Mutations in a minibinder against an Alphaproteobacteria toxin

The target is the toxin component of a toxin-antitoxin system from Alphaproteobacteria.

Target sequence: MEIEFDPAKDEANRQKHGVGLSLALVVLSNLVGEIPDERHDYGEARINGFGLVVGRLYVCTYTLRGEVFRVISVRKANKREQSKWLSA

Starting binder sequence, the first template: MRLKLDLPNRKEAEAMGLVFSVAAVSNEKGEIVYLDAILDPAKRILTIAYLEDGKVVYLDFILTEEEAERFKDPKESMGVAYGVLVERQ

This is the structural model for those sequences.
């Protein structure tokens, strides 16, 4: 799989969420689910992918440009998201 | 920036009879590095992929029978990957 992102957004994500956008490689390689985001950009649907990273649920928000994942944000899942995707 | 991970994801790996794990290790600077690790159990080859200096790095290790069996246990797989990476890099 291939991802792309803006270095400025990568830095913003590190400041806001404590992780870089490159973590999307790990999140997207170990998905437990995906749902559409309600927002659209230039007719491109945003998708929230939920994946496990060392037992912790993360959310990667991305758009698809062909086979490339355009990564917008990566963060830890909140409690409601954990309850939805993790049945433990 | 653009990064390519040329390895199967968890579902693809399991469909191919491979064992998939995600691990985290600390480097010498105390930074957390996340790894995808995939074992081919028939050949006992462990492939580790991680991010270094804006690039994906791939390393292959031949595991002993004991290491390969431990890696198949989800509770042990991170420790096996970490130990192999530290000893043989």
């Amino acid at each position: 799989m291939e991802i792309e992102f803006d270095p400025a957004k990568d830095e913003a994500n590190r400041q806001k969420h404590g992780v870089g956008l490159s973590l999307a490689l790990v999140v997207l390689s170990n998905l437990v689910g995906e749902i559409p985001d309600e927002r659209h950009d230039y007719g491109e649907a945003r998708i929230n992918g939920f994946g496990l990273v060392v037992g912790r649920l993360y959310v990667c928000t991305y758009t698809l440009r062909g086979e490339v994942f355009r990564v917008i944000s990566v963060r830890k899942a909140n409690k409601r998201e954990q309850s939805k995707w993790l049945s433990a | 920036m653009r990064l390519k991970l040329d390895l199967p994801n968890r579902k693809e790996a399991e469909a191919m009879g491979l064992v998939f794990s995600v691990a985290a290790v600390s480097n010498e600077k105390g930074e957390i590095v996340y790894l995808d690790a995939i074992l081919d159990p028939a050949k006992r080859i462990l492939t580790i992929a991680y991010l270094e200096d804006g690039k994906v790095v791939y390393l292959d290790f031949i595991l002993t029978e004991e290491e390969a069996e431990r890696f198949k246990d989800p509770k042990e797989s991170m420790g096996v990957a970490y130990g192999v990476l530290v000893e043989r890099q």

All structures and effects on binding are computed predictions, not measurements.

1. Asn9Leu + Arg10Ala is predicted to bind far more weakly than the template. Binder Asn9, in a loop, rests against target Ser29, while Arg10, in the first helix, hydrogen-bonds to target Asn30 and, through its backbone, to Ser29. The variant cannot be placed reliably on the target. Losing polar side chains at this polar patch is a plausible cause, though neither mutation is tested alone.

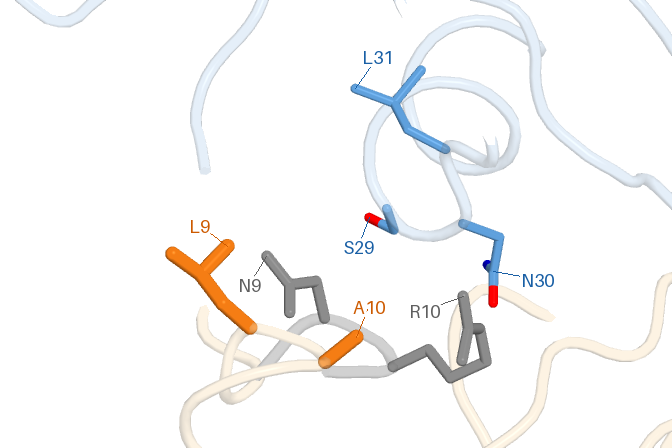
Asn9Leu + Arg10Ala near target Ser29, Asn30 and Leu31, with old side chains in gray, new ones in orange and target residues in blue. Here and below, any dashes link polar atoms that lie close in one sampled model; a bond that most other predictions lack is treated as absent in the text.

2. Arg2Ala + Leu3Lys is a much poorer predicted binder, with no dependable binding geometry. In the template's first strand, Arg2 forms salt bridges with target Glu2 and Glu4, and Leu3 nestles among target Ile3, Phe5, Ser22 and Leu25. Alanine cannot make those bridges, and lysine would bring a charge into a largely nonpolar site.

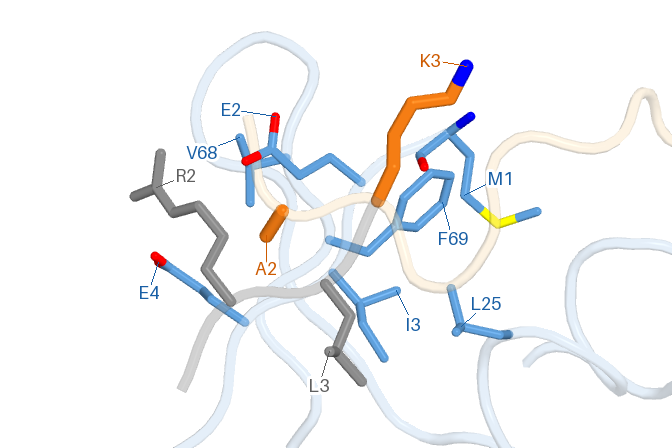
Arg2Ala + Leu3Lys overlaid on the template's pose, near target Glu2, Ile3, Glu4 and Leu25.

3. Met1Phe + Val22Tyr is predicted to be harmful. Binder Phe1 keeps methionine's contacts with target Phe5 and adds Pro7, although binder Leu3 loses Phe5. In the second strand, Val22 touches target Val26 and Val53; tyrosine leaves Val26 and spreads across target Asn30 and Leu52 through Gly55. The ring may be too large for valine's place, but the two effects are not separated.

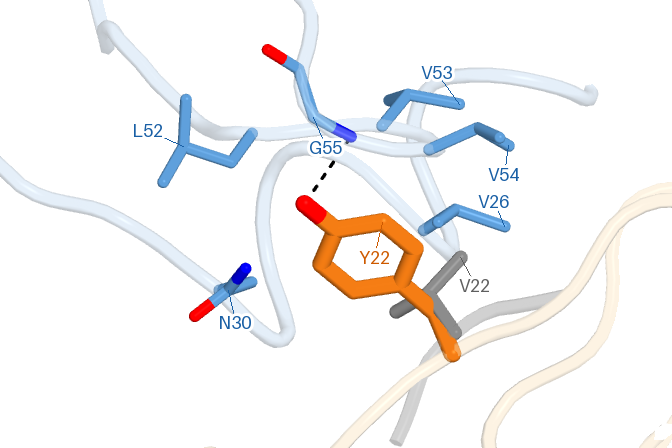
Val22Tyr among target Val26, Asn30, Leu52, Val53, Val54 and Gly55.

4. Val56Glu is expected to be a far weaker binder. Val56, in the binder's fifth strand, only grazes target Leu25, yet the variant yields no trustworthy complex. So slight a contact does not explain the loss. A carboxylate may be costly to bury beside leucine, or may disturb the binder's own sheet.

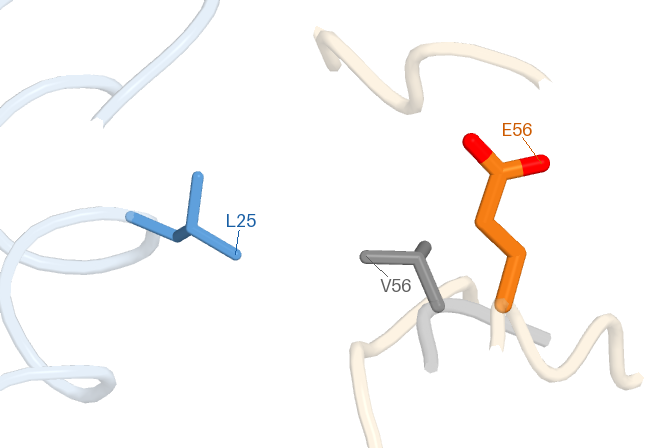
Val56Glu overlaid on the template's pose, beside target Leu25.

5. Asp36Tyr + Leu51Lys is predicted to be very harmful. Asp36, in the binder's third strand, hydrogen-bonds to target Ser29, and Leu51, in the fourth, lies at the edge of target Ser22. The variant's placement is uncertain, so crowding by tyrosine and an unpaired lysine charge are only candidate explanations.

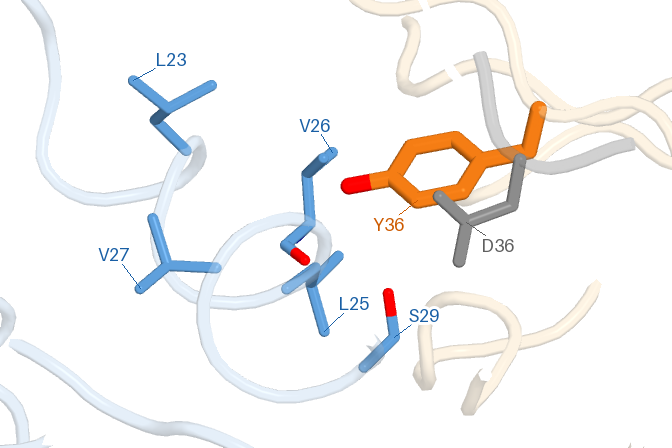
Asp36Tyr overlaid on the template's pose, near target Leu25, Val26 and Ser29.

6. With Leu3Met + Phe20Asp, the design is predicted to bind much more weakly, and its contacts cannot be assigned. Methionine preserves the nonpolar character of binder Leu3 but changes its shape. Aspartate is the more drastic change, replacing a second-strand ring that covers target Ser29 and Asn30 with a short, charged group. Either could contribute.

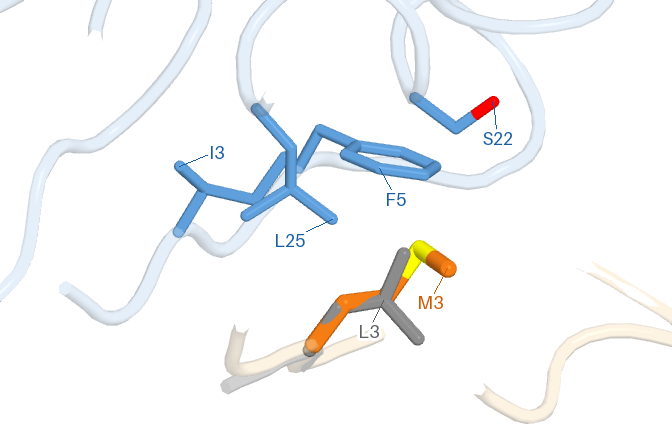
Leu3Met among target Ile3, Phe5, Ser22 and Leu25.

7. Lys4Val is predicted to be harmless but brings no gain, so the template is unchanged. At this first-strand position, both lysine and valine lie against target Glu2. The lysine forms no salt bridge there, which may be why its charge is dispensable, and valine generally suits a strand.

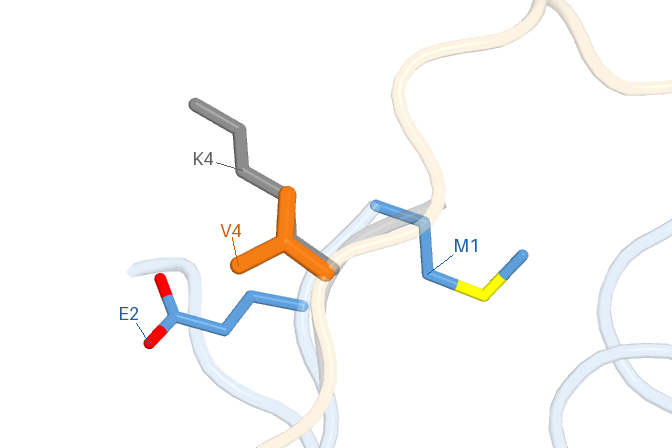
Lys4Val beside target Met1 and Glu2.

8. Arg2Asp + Leu3Tyr gives a far poorer predicted binder that has no well-defined position on the target. Aspartate would face target Glu2 and Glu4 with a like charge, turning attraction into repulsion. Tyrosine may overfill the space that binder Leu3 occupies between target Ile3 and Leu25. As in design 2, both positions change together.

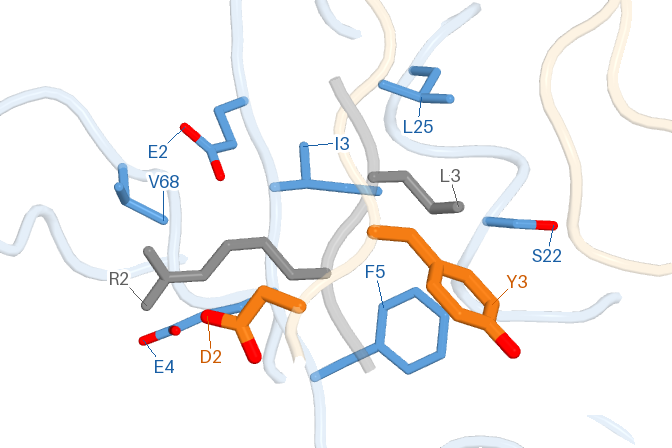
Arg2Asp + Leu3Tyr overlaid on the template's pose, near target Glu2, Ile3, Glu4, Phe5 and Leu25.

9. Met1Pro leaves predicted binding about the same and is not retained. Proline preserves the backbone hydrogen bond and packing with target Phe5 and also reaches target Pro7, while binder Leu3 loses contact with Phe5. The same exchange occurs in design 3, hinting that Val22Tyr is the costlier mutation there.

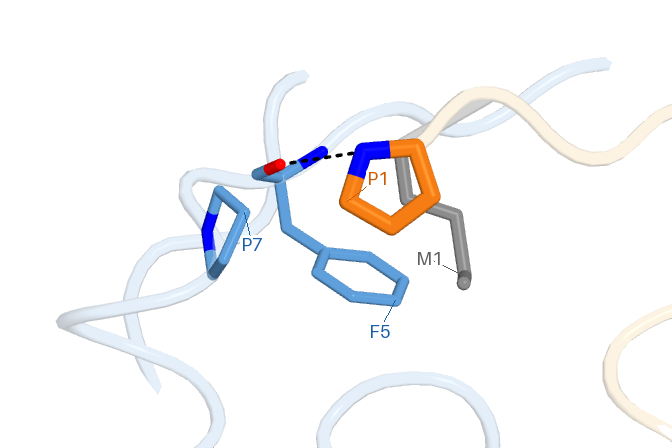
Met1Pro beside target Phe5 and Pro7.

10. Arg2Ile + Ala23Leu is predicted to be harmless, and the template stays. Binder Ile2 still touches target Glu2 but gives up the salt bridges to Glu2 and Glu4. Binder residue 23 only skims target Val54 before and after. Unless leucine compensates, the bridges appear dispensable, which points toward Leu3Lys as the main liability in design 2.

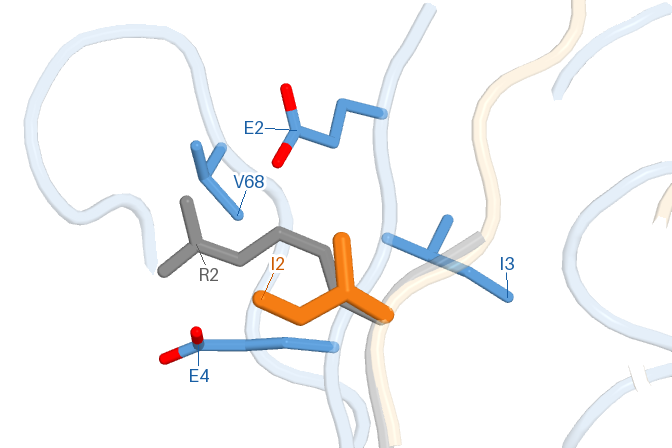
Arg2Ile near target Glu2, Ile3, Glu4 and Val68.

11. Lys4Arg + Leu5Lys is expected to be a much weaker binder. The contacts alone do not explain this: binder Arg4 gains a salt bridge with target Glu2, and Lys5 keeps the backbone bond to target Met1 while adding hydrogen bonds to target Ser29 and the Leu25 backbone. Removing lysine's charge from water may cost more than these bonds repay.

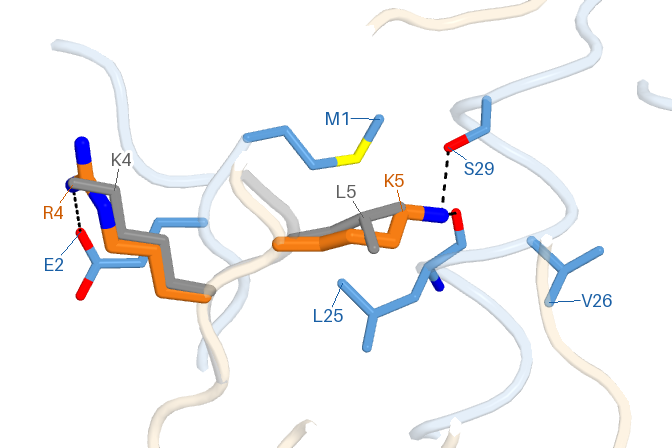
Lys4Arg + Leu5Lys near target Met1, Glu2, Leu25, Val26 and Ser29.

12. Val22Trp + Tyr34Trp is a poorer predicted binder. Binder residue 22 shifts from target Val26 and Val53 to Val54 and Gly55. In the third strand, Tyr34 lies across target Leu23, Val53 and Val54, whereas tryptophan merely brushes Val26. Binder Arg10 also loses its packing against target Asn30. The two large rings seem to fit this nonpolar surface less closely.

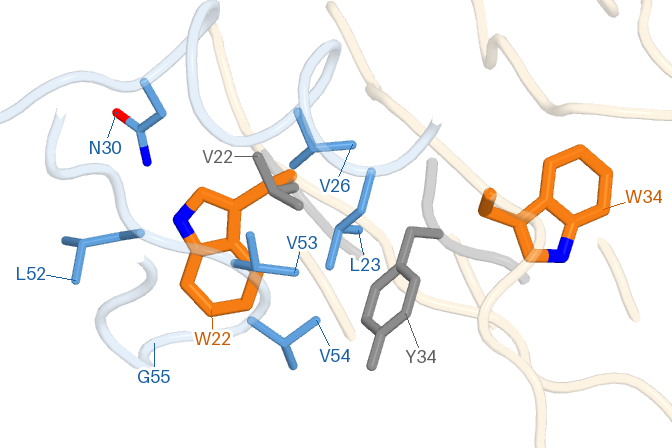
Val22Trp + Tyr34Trp near target Leu23, Val26, Val53, Val54 and Gly55.

13. Asp36Val + Met78Ser is predicted to bind more tightly and becomes the template. Binder Val36 gives up aspartate's hydrogen bond to target Ser29 and only lightly meets Val26 and Ser29. In the third helix, Ser78 loses most of methionine's contact with target Val54. These thinner contacts do not account for the gain. It may come from no longer burying a carboxylate near target Val26, although neither mutation is isolated.

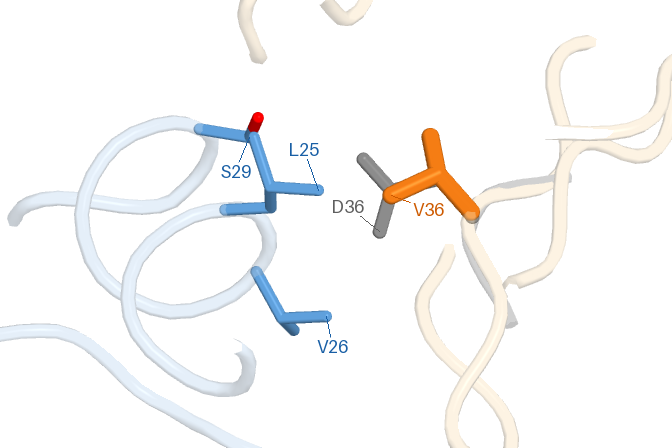
Asp36Val beside target Leu25, Val26 and Ser29.

14. Arg2Lys + Leu5Arg is predicted to be strongly harmful to the new template, leaving no reliable complex. Binder Lys2 conserves the positive charge facing target Glu2 and Glu4, while Arg5 puts a charge on the residue whose backbone pairs with target Met1. Together with design 11, this suggests that binder position 5 needs to stay nonpolar.

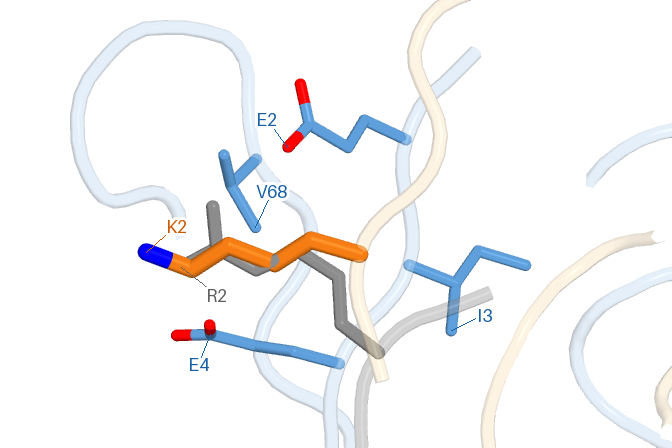
Arg2Lys near target Glu2, Ile3, Glu4 and Val68.

15. Lys11Glu + Leu18Lys is expected to bind about as well as the template and is not carried forward. In the binder's first helix, Glu11 loses lysine's marginal contact with target Leu31, and loop residue 18 has no lasting target contact in either form. Binder Val22 also ceases to touch target Asn30. Both mutated sites are peripheral, which probably lets them accept changes in charge.

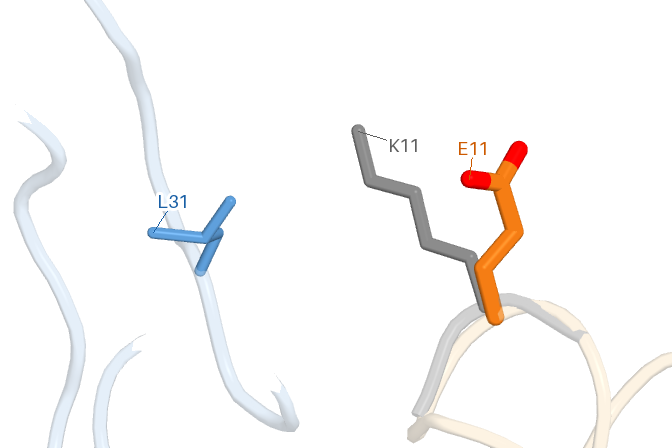
Lys11Glu near target Leu31.

16. Val22Thr is predicted to be helpful and enters the template. Binder Val22 contacts target Val26, Asn30 and Val53. Threonine keeps only Val26 of these but hydrogen-bonds to the backbone of target Val54, and binder Val36 now settles against Val26. Threonine probably suits the site because it supplies a hydroxyl while keeping valine's size and branching, unlike the bulky rings of designs 3 and 12.

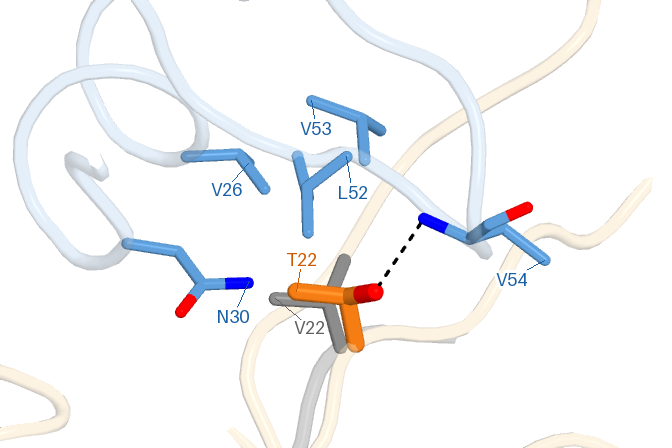
Val22Thr among target Val26, Asn30, Leu52, Val53 and Val54.

17. Thr22Val + Thr64Ser is predicted to bind more weakly, so the template keeps both threonines. Restoring valine recovers contact with target Val53 but removes the hydrogen bond to Val54. Binder Val36 and Leu5 also lose their packing against target Val26 and Met1, respectively. Binder loop residue 64 has no persistent target contact, so the reversal at position 22 is the likely cause.

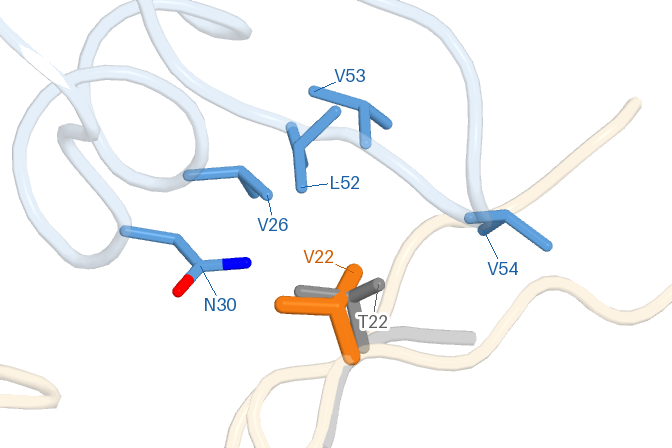
Thr22Val among target Val26, Asn30, Leu52, Val53 and Val54.

18. Ser26Glu + Leu51Val is a better predicted binder, and both mutations are kept. Binder Val51 sits against target Ser22, which leucine scarcely reaches, suggesting that the compact, branched side chain fits the target helix better. Binder residue 26, in the second strand, makes no stable target contact as serine or glutamate, though an indirect contribution cannot be excluded.

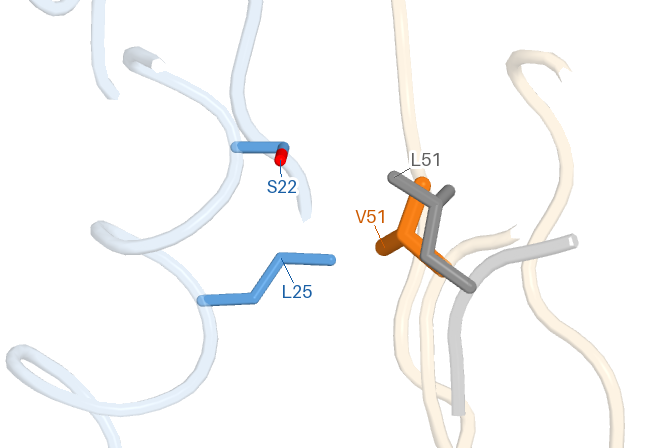
Leu51Val beside target Ser22 and Leu25.

Design 18 is the best of the series and is predicted to bind far more tightly than the starting binder, with a confidently modelled interface. It carries Val22Thr + Ser26Glu + Asp36Val + Leu51Val + Met78Ser.

Final binder sequence: MRLKLDLPNRKEAEAMGLVFSTAAVENEKGEIVYLVAILDPAKRILTIAYVEDGKVVYLDFILTEEEAERFKDPKESSGVAYGVLVERQ

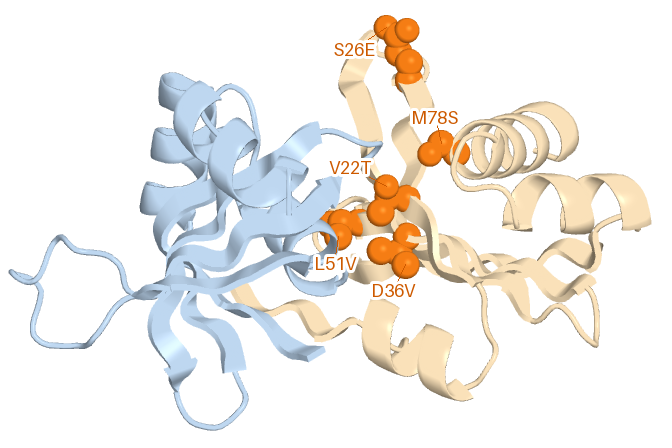
The final complex, with the target in pale blue, the binder in pale orange and side chains that differ from the start as orange spheres.

The predictions favor a binder whose first strand pairs with the target's, through backbone hydrogen bonds from binder positions 1, 3 and 5 to target Phe5, Ile3 and Met1. Leucine is favored at binder positions 3 and 5, although the evidence comes from paired mutations. Positions 1, 2 and 4 are more permissive, accepting proline, isoleucine and valine, respectively.

Across the binder's sheet, the predictions favor compact, branched side chains: Thr22 to bond with the backbone of target Val54, Val36 against target Val26, and Val51 against target Ser22. Around these, they favor keeping binder Tyr34 on target Leu23 and Val53, and the binder's aromatic Phe20 and polar Asn9 and Arg10 at target Ser29 and Asn30. The changes to avoid are those that accompany weaker predicted binding, chiefly charges at binder positions 3, 5, 20, 36, 51 and 56, large rings at 3, 22 and 36, and tryptophan at 34.